The target is a DUF2383 domain-containing protein from Roseobacter.

Target sequence: MNKENTSFHVGSDAERALQTLMTRVEDVRQGMERLVEEAKEDFEPVAEEFRELHEKHAAQLRSKLAEHGFDVEEGGSFMAKVHETVIAARSHFSHIDQNILASVRNGEQHVLNAFDDAINKVENDTLRDALKSMRSELRDCVERTRNLG

Starting minibinder sequence: SSELRMLTVAMVEILRAQGMSREETRDFFRRMHEEAKSDPGLRALLGIKEATPAVLRLFLRTVDEVYAQ

Backbone model:
């Protein structure tokens, strides 16, 4: 029942990659939640689509990682706190603009890269397949929305 | 830049209002600065091109200034 029998060192590389992935999904989830609150009407549907997807993926990751015995930080992550703090601070002197949207899109690419890294490092095929499915959903969302903003 | 300083002041005030100590807030900015070295999205969100030592000094000076009030 412990990792000594099946994953003596898997937890080290795979666990770090999964921690990074969970962190980046939570970062974009919280950032997109803030963006939906601030977005103009023409950006709101795009931001809402990403918000819904990131909520889904954050929940799926929490469930799958617990099932496979990974104990990663799920909430109150440092990067989520950074994103919340910056967005709150910026609301003092600017509305959401194209610079924020560009940084959000760059963040989505970082999430895709984190999926790739985790997919390469996890050993369990069922977990890897779940990660591939989530990555495909995010990539499709990014592709559908790249010209809408 | 003055824009980065204004953002930093606002961030520090938010964190202090949440009950973080000066040293916890300094550590927050140190860790954020370290992450920004390898995270272009975070740099864009902060409005900086590079996570230079000068940026870190601005962060930490600002923390100290706000907490002194």
């Amino acid at each position: 029942m412990n990792k000594e029998n099946t994953s003596f060192h898997v937890g080290s590389d795979a666990e770090r990659a999964l921690q990074t992935l969970m962190t980046r999904v939570e970062d974009v989830r919280q950032g997109m939640e803030r963006l939906v609150e601030e977005a103009k009407e023409d950006f709101e549907p795009v931001a809402e689509e990403f918000r819904e997807l990131h909520e889904k993926h954050a929940a799926q990751l929490r469930s799958k990682l617990a099932e496979h015995g990974f104990d990663v930080e799920e909430g109150g992550s440092f990067m989520a706190k950074v994103h919340e703090t910056v967005i709150a601070a910026r609301s003092h002197f600017s509305h959401i603009d194209q610079n924020i949207l560009a940084s959000v899109r760059n963040g989505e690419q970082h999430v895709l890269n984190a999926f790739d890294d985790a997919i390469n490092k996890v050993e369990n095929d069922t977990l890897r397949d779940a990660l591939k499915s989530m990555r495909s959903e995010l990539r499709d969302c990014v592709e559908r929305t790249r010209n809408l903003g | 830049s003055s824009e980065l300083r204004m953002l930093t002041v606002a961030m520090v005030e938010i964190l202090r209002a949440q009950g973080m100590s000066r040293e916890e807030t300094r550590d927050f900015f140190r860790r954020m600065h370290e992450e920004a070295k390898s995270d272009p999205g975070l740099r864009a969100l902060l409005g900086i091109k590079e996570a230079t030592p000068a940026v870190l000094r601005l962060f930490l000076r600002t923390v100290d200034e706000v907490y002194a009030q």

Every structure and every judgment of binding here comes from prediction, not measurement.

## Variant 1: I14L and M32K

In the starting binder, the first parent, Ile14 of helix 1 rests against the target's Ala88 and Ala89, and Met32 of helix 2 against its Phe78 and Val82. The two mutations are predicted to render the binder far less potent. No reliable bound structure emerges, so the parent stays. Lysine may be costly because it brings a charge to a hydrophobic patch, though leucine's different branching could also matter.

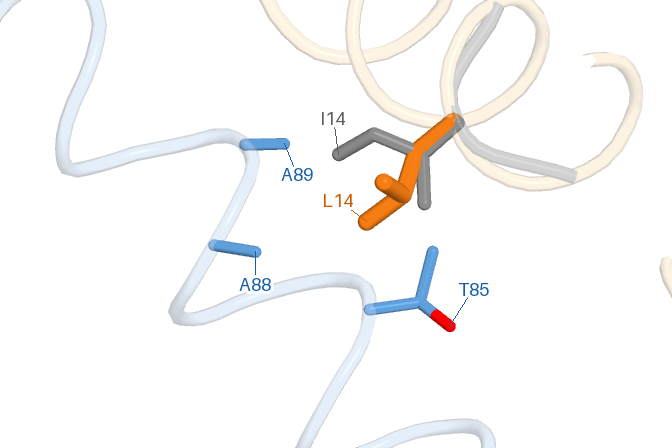
I14L overlaid on the parent's pose near Thr85, Ala88 and Ala89, with the old side chain gray, the new one orange and target residues blue. Here and below, any dashes link polar atoms that lie close in one sampled model; the text counts only contacts that most of the models share.

## Variant 2: F28E and L42F

The binder's Phe28, in helix 2, lies against the target's Phe78, Lys81 and Val82, while Leu42, in helix 3, meets the target's Met79. Predicted binding after these mutations is weaker, and the parent is kept. The pose is uncertain, but replacing an aromatic ring with a carboxylate plausibly sacrifices nonpolar contact.

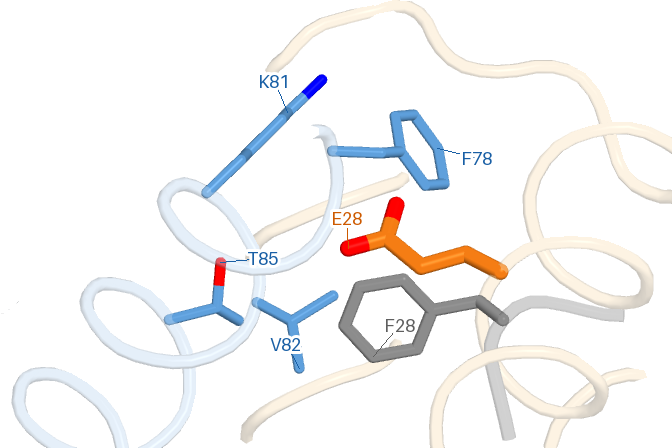
F28E beside the target's Phe78, Lys81 and Val82.

## Variant 3: Q18E and F28W

Gln18 of binder helix 1 hydrogen-bonds to the target's Lys81, which Phe28 also touches. If these mutations were made, binding would probably be compromised, so neither is adopted. The model cannot place the binder reliably. Glutamate could in principle pair with lysine, but any benefit may be outweighed by tryptophan's bulk.

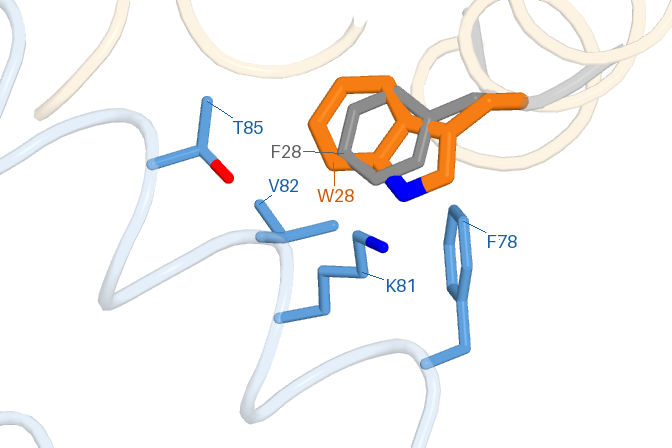
F28W overlaid on the parent's pose near the target's Phe78, Lys81 and Val82.

## Variant 4: F28H and A44K

Phe28 again gives up its place against the target's Phe78 and Val82, this time together with Ala44 of helix 3, which grazes the target's Ser103. Note that the pair is expected to weaken the complex, and the parent stands. No dependable pose results. Histidine may be too polar a ring, or lysine too long a substitute for alanine.

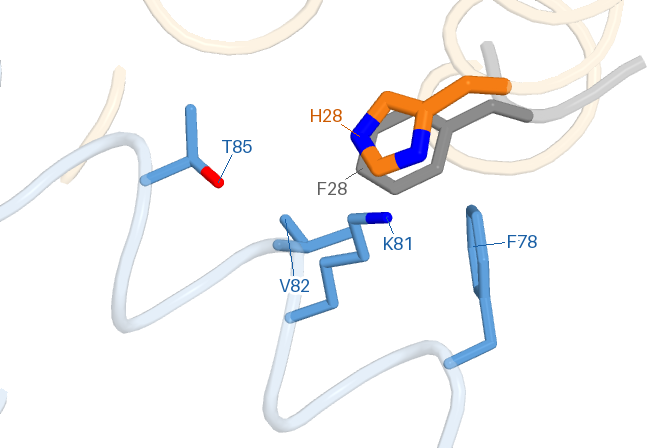
F28H among the target's Phe78, Lys81, Val82 and Thr85.

## Variant 5: E3A and R31T

The binder's Glu3, in helix 1, has no lasting target contact, whereas Arg31, in helix 2, leans on the target's Phe78. What these mutations do in the model is reduce binding, and both are dropped. The bound arrangement is unresolved, but threonine may be too short to cover the ring, and it favors helices less than arginine does.

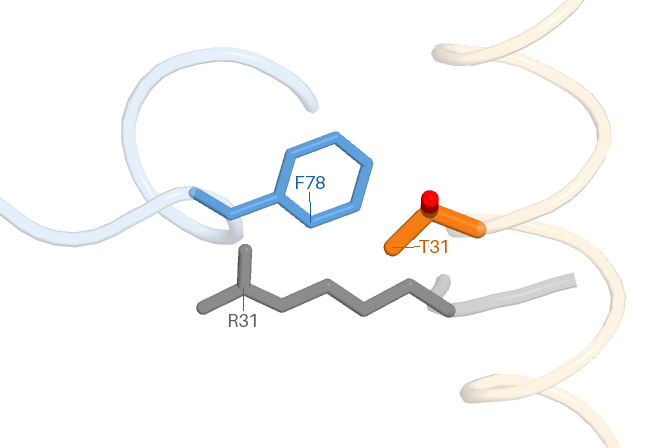
R31T next to the target's Phe78.

## Variant 6: R31Y and E35L

Arg31 contacts the target's Phe78, and Glu35, a turn further along helix 2, contacts its Met79. The mutations are predicted to leave the binder about as potent as before, so the parent remains. Tyr31 retains the target's Phe78, Leu35 touches both Phe78 and Met79, and the binder's Leu45 reaches the target's Ser103. This patch apparently accepts large uncharged side chains without rewarding them.

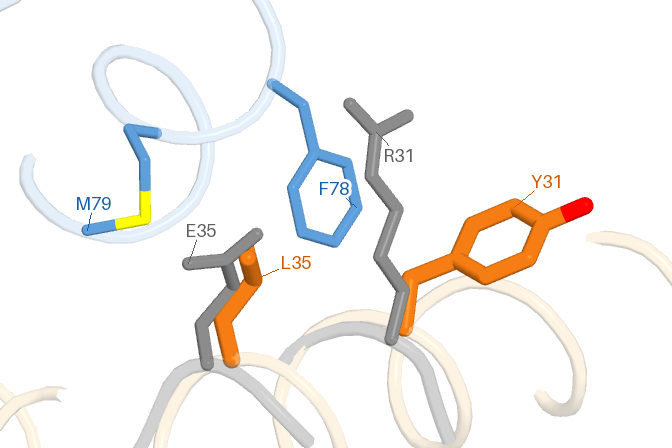
E35L and R31Y by the target's Phe78 and Met79.

## Variant 7: I14Q and F28I

Ile14 covers the target's Ala88 and Ala89, and Phe28 its Phe78, Lys81 and Val82. Computed binding after the two mutations is weaker, and the parent is retained. No trustworthy pose is found. A polar amide may suit the alanine surface poorly, and isoleucine, although hydrophobic, lacks phenylalanine's broad face.

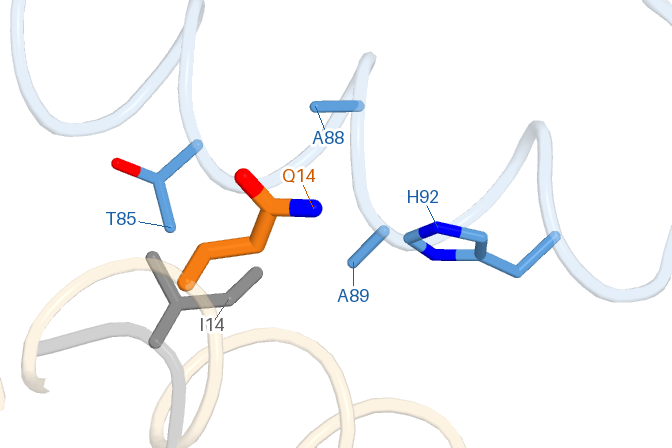
I14Q near the target's Thr85, Ala88, Ala89 and His92.

## Variant 8: L7G and D39G

Leu7 of binder helix 1 sits against the target's Val86, Ala89 and Arg90. Asp39, in the loop after helix 2, forms a salt bridge with the target's Arg24. If both became glycine, binding would probably be greatly improved, and this variant becomes the parent.

Gly7 only brushes the target's Ala89 and Phe93, and Gly39 its Asp27. However, the backbones of the binder's Gly41 and Leu42 now hydrogen-bond to that Asp27, and Ala10 meets the target's His92. The binder's Met6, Met32 and Leu42 lose contact with the target's Phe93, Phe78 and Met79, respectively. The binder seems to reseat itself: less bulk may let helix 1 approach, while a flexible, uncharged loop may present helix 3 to the aspartate. Neither mutation can be credited alone.

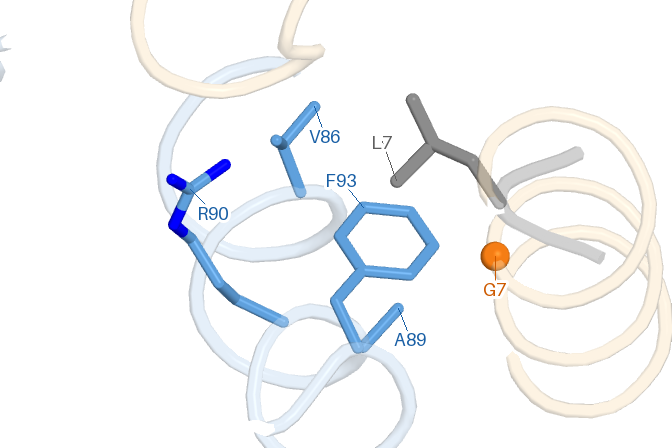
L7G facing the target's Val86, Ala89, Arg90 and Phe93.

## Variant 9: S38N and A44R

Ser38, at the end of binder helix 2, hydrogen-bonds to the target's Arg24 through both backbone and side chain. Ala44 lightly touches the target's Ile100, Ser103 and Val104. The mutations are expected to weaken the complex severely and are not kept. No reliable pose remains. Arginine, like lysine earlier, may crowd position 44, and asparagine may misalign the bonds to the target's Arg24.

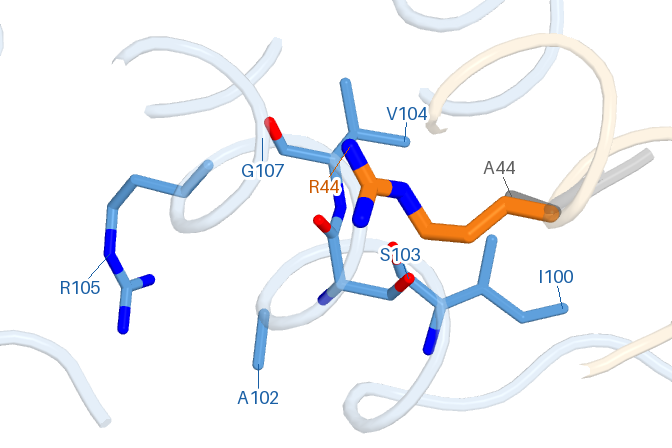
A44R overlaid on the parent's pose near the target's Ile100, Ser103 and Val104.

## Variant 10: Q18W and L42Y

Gln18 bonds to the target's Lys81, while Leu42 contacts the target's Val82 and bonds through its backbone to Asp27. What this pair does, by prediction, is sharply reduce binding, so the parent holds. The binder's placement is uncertain. Tryptophan lacks glutamine's hydrogen-bond acceptor, and a ring at position 42, as with phenylalanine before, may not fit.

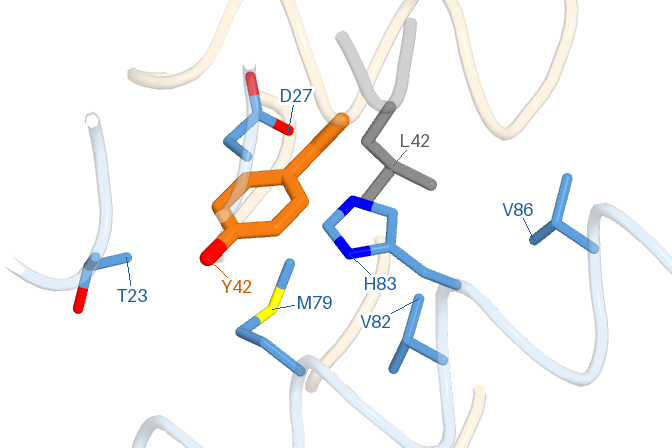
L42Y overlaid on the parent's pose near the target's Asp27, Met79, Val82 and Val86.

## Variant 11: E3R and M11L

Glu3 now skims the target's Phe93, and Met11 of helix 1 lies on its Thr85 and Val86. The mutations are predicted to render the binder more potent, giving a new parent.

Arg3 hydrogen-bonds to the backbone of the target's Ser91 and rests against His92. Leu11 keeps methionine's partners and adds the target's Ala89 and Phe93. The binder's Ile14 gains the target's Thr85 and Glu35 gains its Phe78, while Ala10 loses its Ala89. Branched leucine may fill this hydrophobic surface better, though arginine may share the credit.

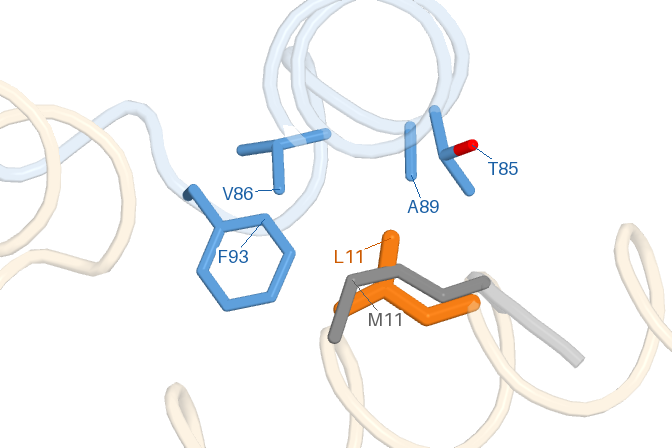
M11L against the target's Thr85, Val86, Ala89 and Phe93.

## Variant 12: F28Y and A44E

Phe28 still contacts the target's Phe78, Lys81 and Val82, and Ala44 is in slight contact with its Ile96, Ile100 and Val104. Modelled binding after these mutations is much weaker, and both are discarded. Without a dependable pose the cause is open, but each adds a polar group beside hydrophobic target residues.

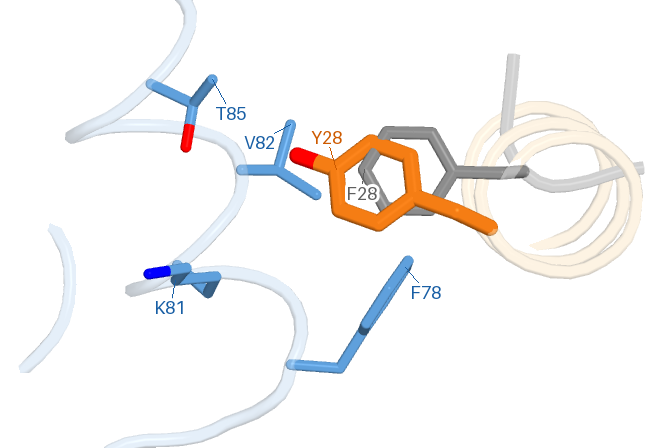
F28Y near the target's Phe78, Lys81 and Val82.

## Variant 13: R3K and L42V

Arg3 engages the target's Ser91 backbone and His92, and Leu42 its Asp27 and Val82. If these mutations were made, binding would probably be badly compromised, so the parent continues.

Lys3 lies along the target's His92, Phe93 and Ser94 without the hydrogen bond. Val42 keeps the bond to the target's Asp27 but touches Met79 instead of Val82. The binder's Leu11 loses the target's Ala89 and Glu35 loses its Phe78, although Arg31 gains a salt bridge with its Glu74. The shorter valine may shift the binder, but these contacts do not fully explain so large a drop.

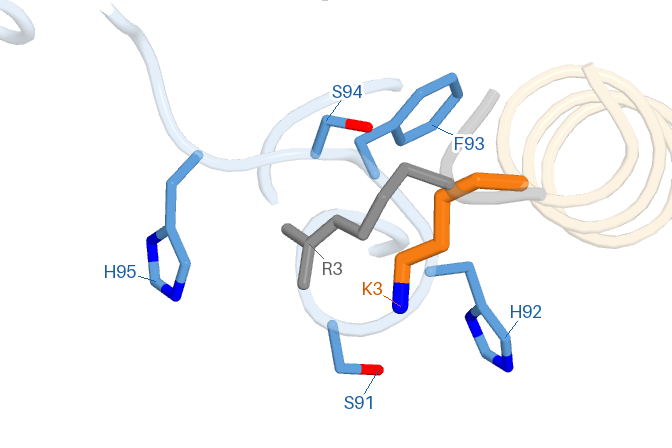
R3K beside the target's Ser91, His92, Phe93 and Ser94.

## Variant 14: F28V and K37Y

Phe28 spans the target's Phe78, Lys81 and Val82, whereas Lys37, late in helix 2, just reaches its His110. The pair is expected to weaken the complex greatly and is set aside. No credible pose is obtained. Since Lys37 makes so little contact, a gap left by the small valine is the likelier cause.

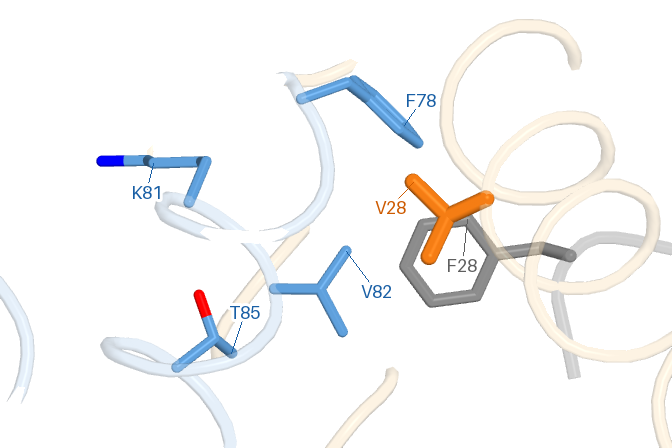
F28V opposite the target's Phe78, Lys81 and Val82.

## Variant 15: R31K and L46G

Arg31 rests on the target's Phe78, and Leu46 of helix 3 on its Val86 and Phe93. What these mutations do in the model is cut binding steeply, and the parent is unchanged. The pose is unresolved. Glycine removes a hydrophobic contact and may loosen the helix, while lysine lacks the flat group that arginine and tyrosine can offer a ring.

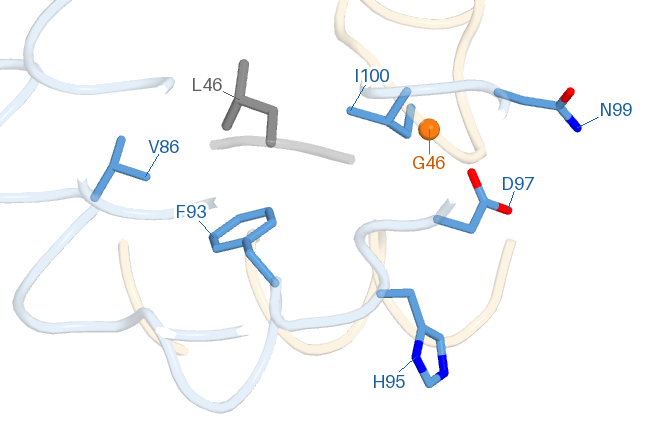
L46G overlaid on the parent's pose near the target's Val86, Phe93 and Ile100.

## Variant 16: R3E and E35N

Arg3 contacts the target's Ser91 and His92, and Glu35 its Phe78 and Met79. The mutations are predicted to render the binder far less potent, and neither is carried forward. No reliable complex is modelled. Glutamate at position 3 was tolerated in earlier parents, so suspicion falls on asparagine, which offers less nonpolar surface than glutamate or leucine and favors helices less.

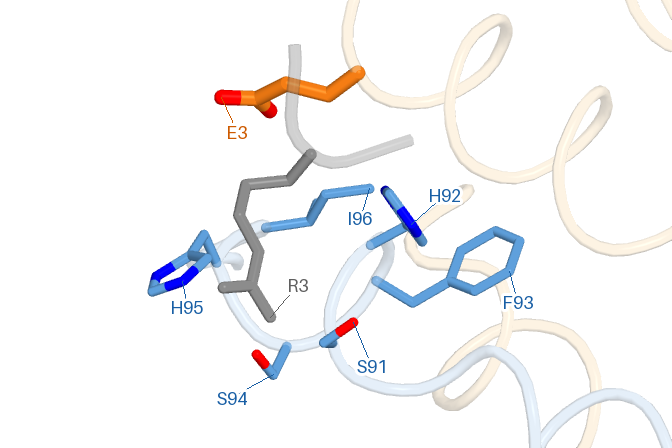
R3E near the target's Ser91, His92, Phe93 and Ser94.

## Variant 17: R3Q and S38T

Arg3 holds its bond to the target's Ser91 backbone and its contact with His92, while Ser38 in this parent touches the target's His110. Predicted binding after the mutations is stronger, and the variant becomes the parent.

Gln3 only grazes the target's His92, Phe93 and Ser94, so arginine's hydrogen bond appears dispensable. Thr38 keeps the target's His110 and hydrogen-bonds to its Arg24. The binder's Gly7 also forms a backbone-to-backbone hydrogen bond with the target's His92. Threonine's methyl may steady its hydroxyl, and glutamine may let helix 1 settle closer, but their effects are not separated.

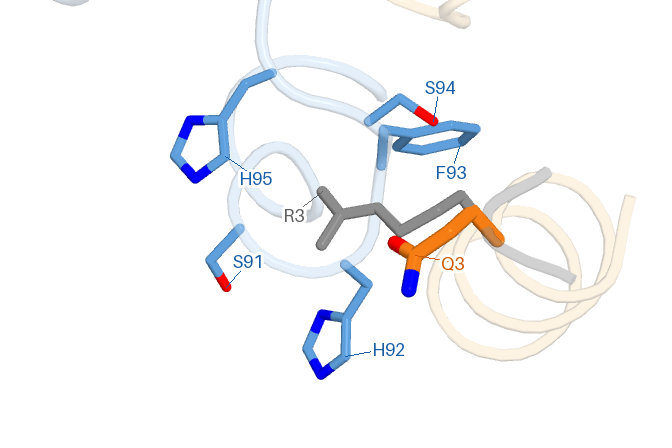
R3Q alongside the target's His92, Phe93 and Ser94.

## Variant 18: F28L and R43N

Phe28 contacts the target's Phe78, Lys81 and Val82, and Arg43 of helix 3 makes glancing contact with its Ser103. If these mutations were made, binding would probably be severely compromised, so the parent stays. The pose is again unreliable. Leucine may fail to reproduce the ring's shape, and asparagine may destabilize the helix.

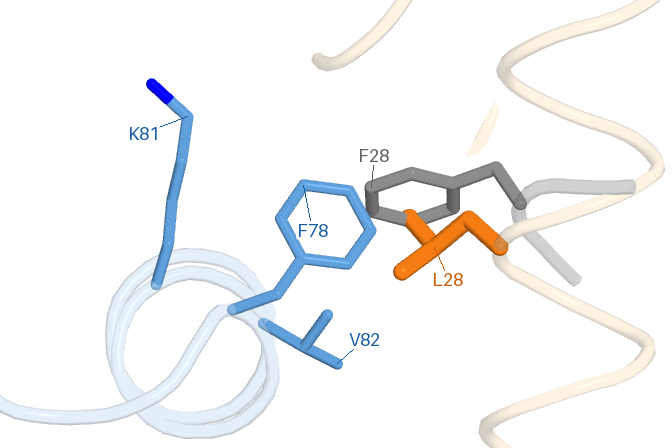
F28L by the target's Phe78, Lys81 and Val82.

## What the predictions favor

The best design is variant 17, which differs from the start by E3Q, L7G, M11L, S38T and D39G. Its interface is modelled with confidence, and its predicted binding is far stronger than that of the starting design.

Final sequence: SSQLRMGTVALVEILRAQGMSREETRDFFRRMHEEAKTGPGLRALLGIKEATPAVLRLFLRTVDEVYAQ

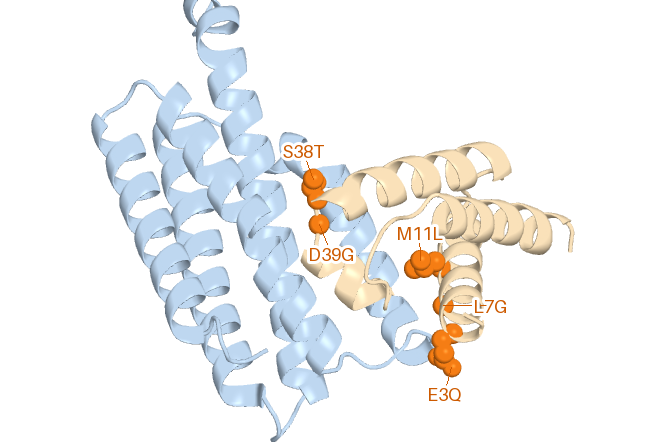
The final complex, with the target pale blue, the binder pale orange and side chains that differ from the start as orange spheres.

The predictions favor hydrophobic cover for the target's surface from Phe78 to Phe93. The binder's Leu11, Ile14 and Leu15 gather around the target's Thr85 to Ala89, and Leu4, Leu11 and Leu46 meet its Phe93. The binder's Phe28, Met32 and Leu42 converge on the target's Val82. Every replacement of Phe28 fares worse, though always alongside a second mutation.

They also favor glycine at binder positions 7 and 39, which accompanies backbone hydrogen bonds to the target's His92 and Asp27. Glutamine at position 18 and threonine at 38 supply polar partners for the target's Lys81 and Arg24. Positions 31 and 35 appear to tolerate tyrosine and leucine together.

On the evidence of these paired mutations, the changes to avoid are replacing Phe28, putting long charged side chains at position 44, putting rings or valine at 42, and introducing polar residues or gaps at 14, 32 and 46.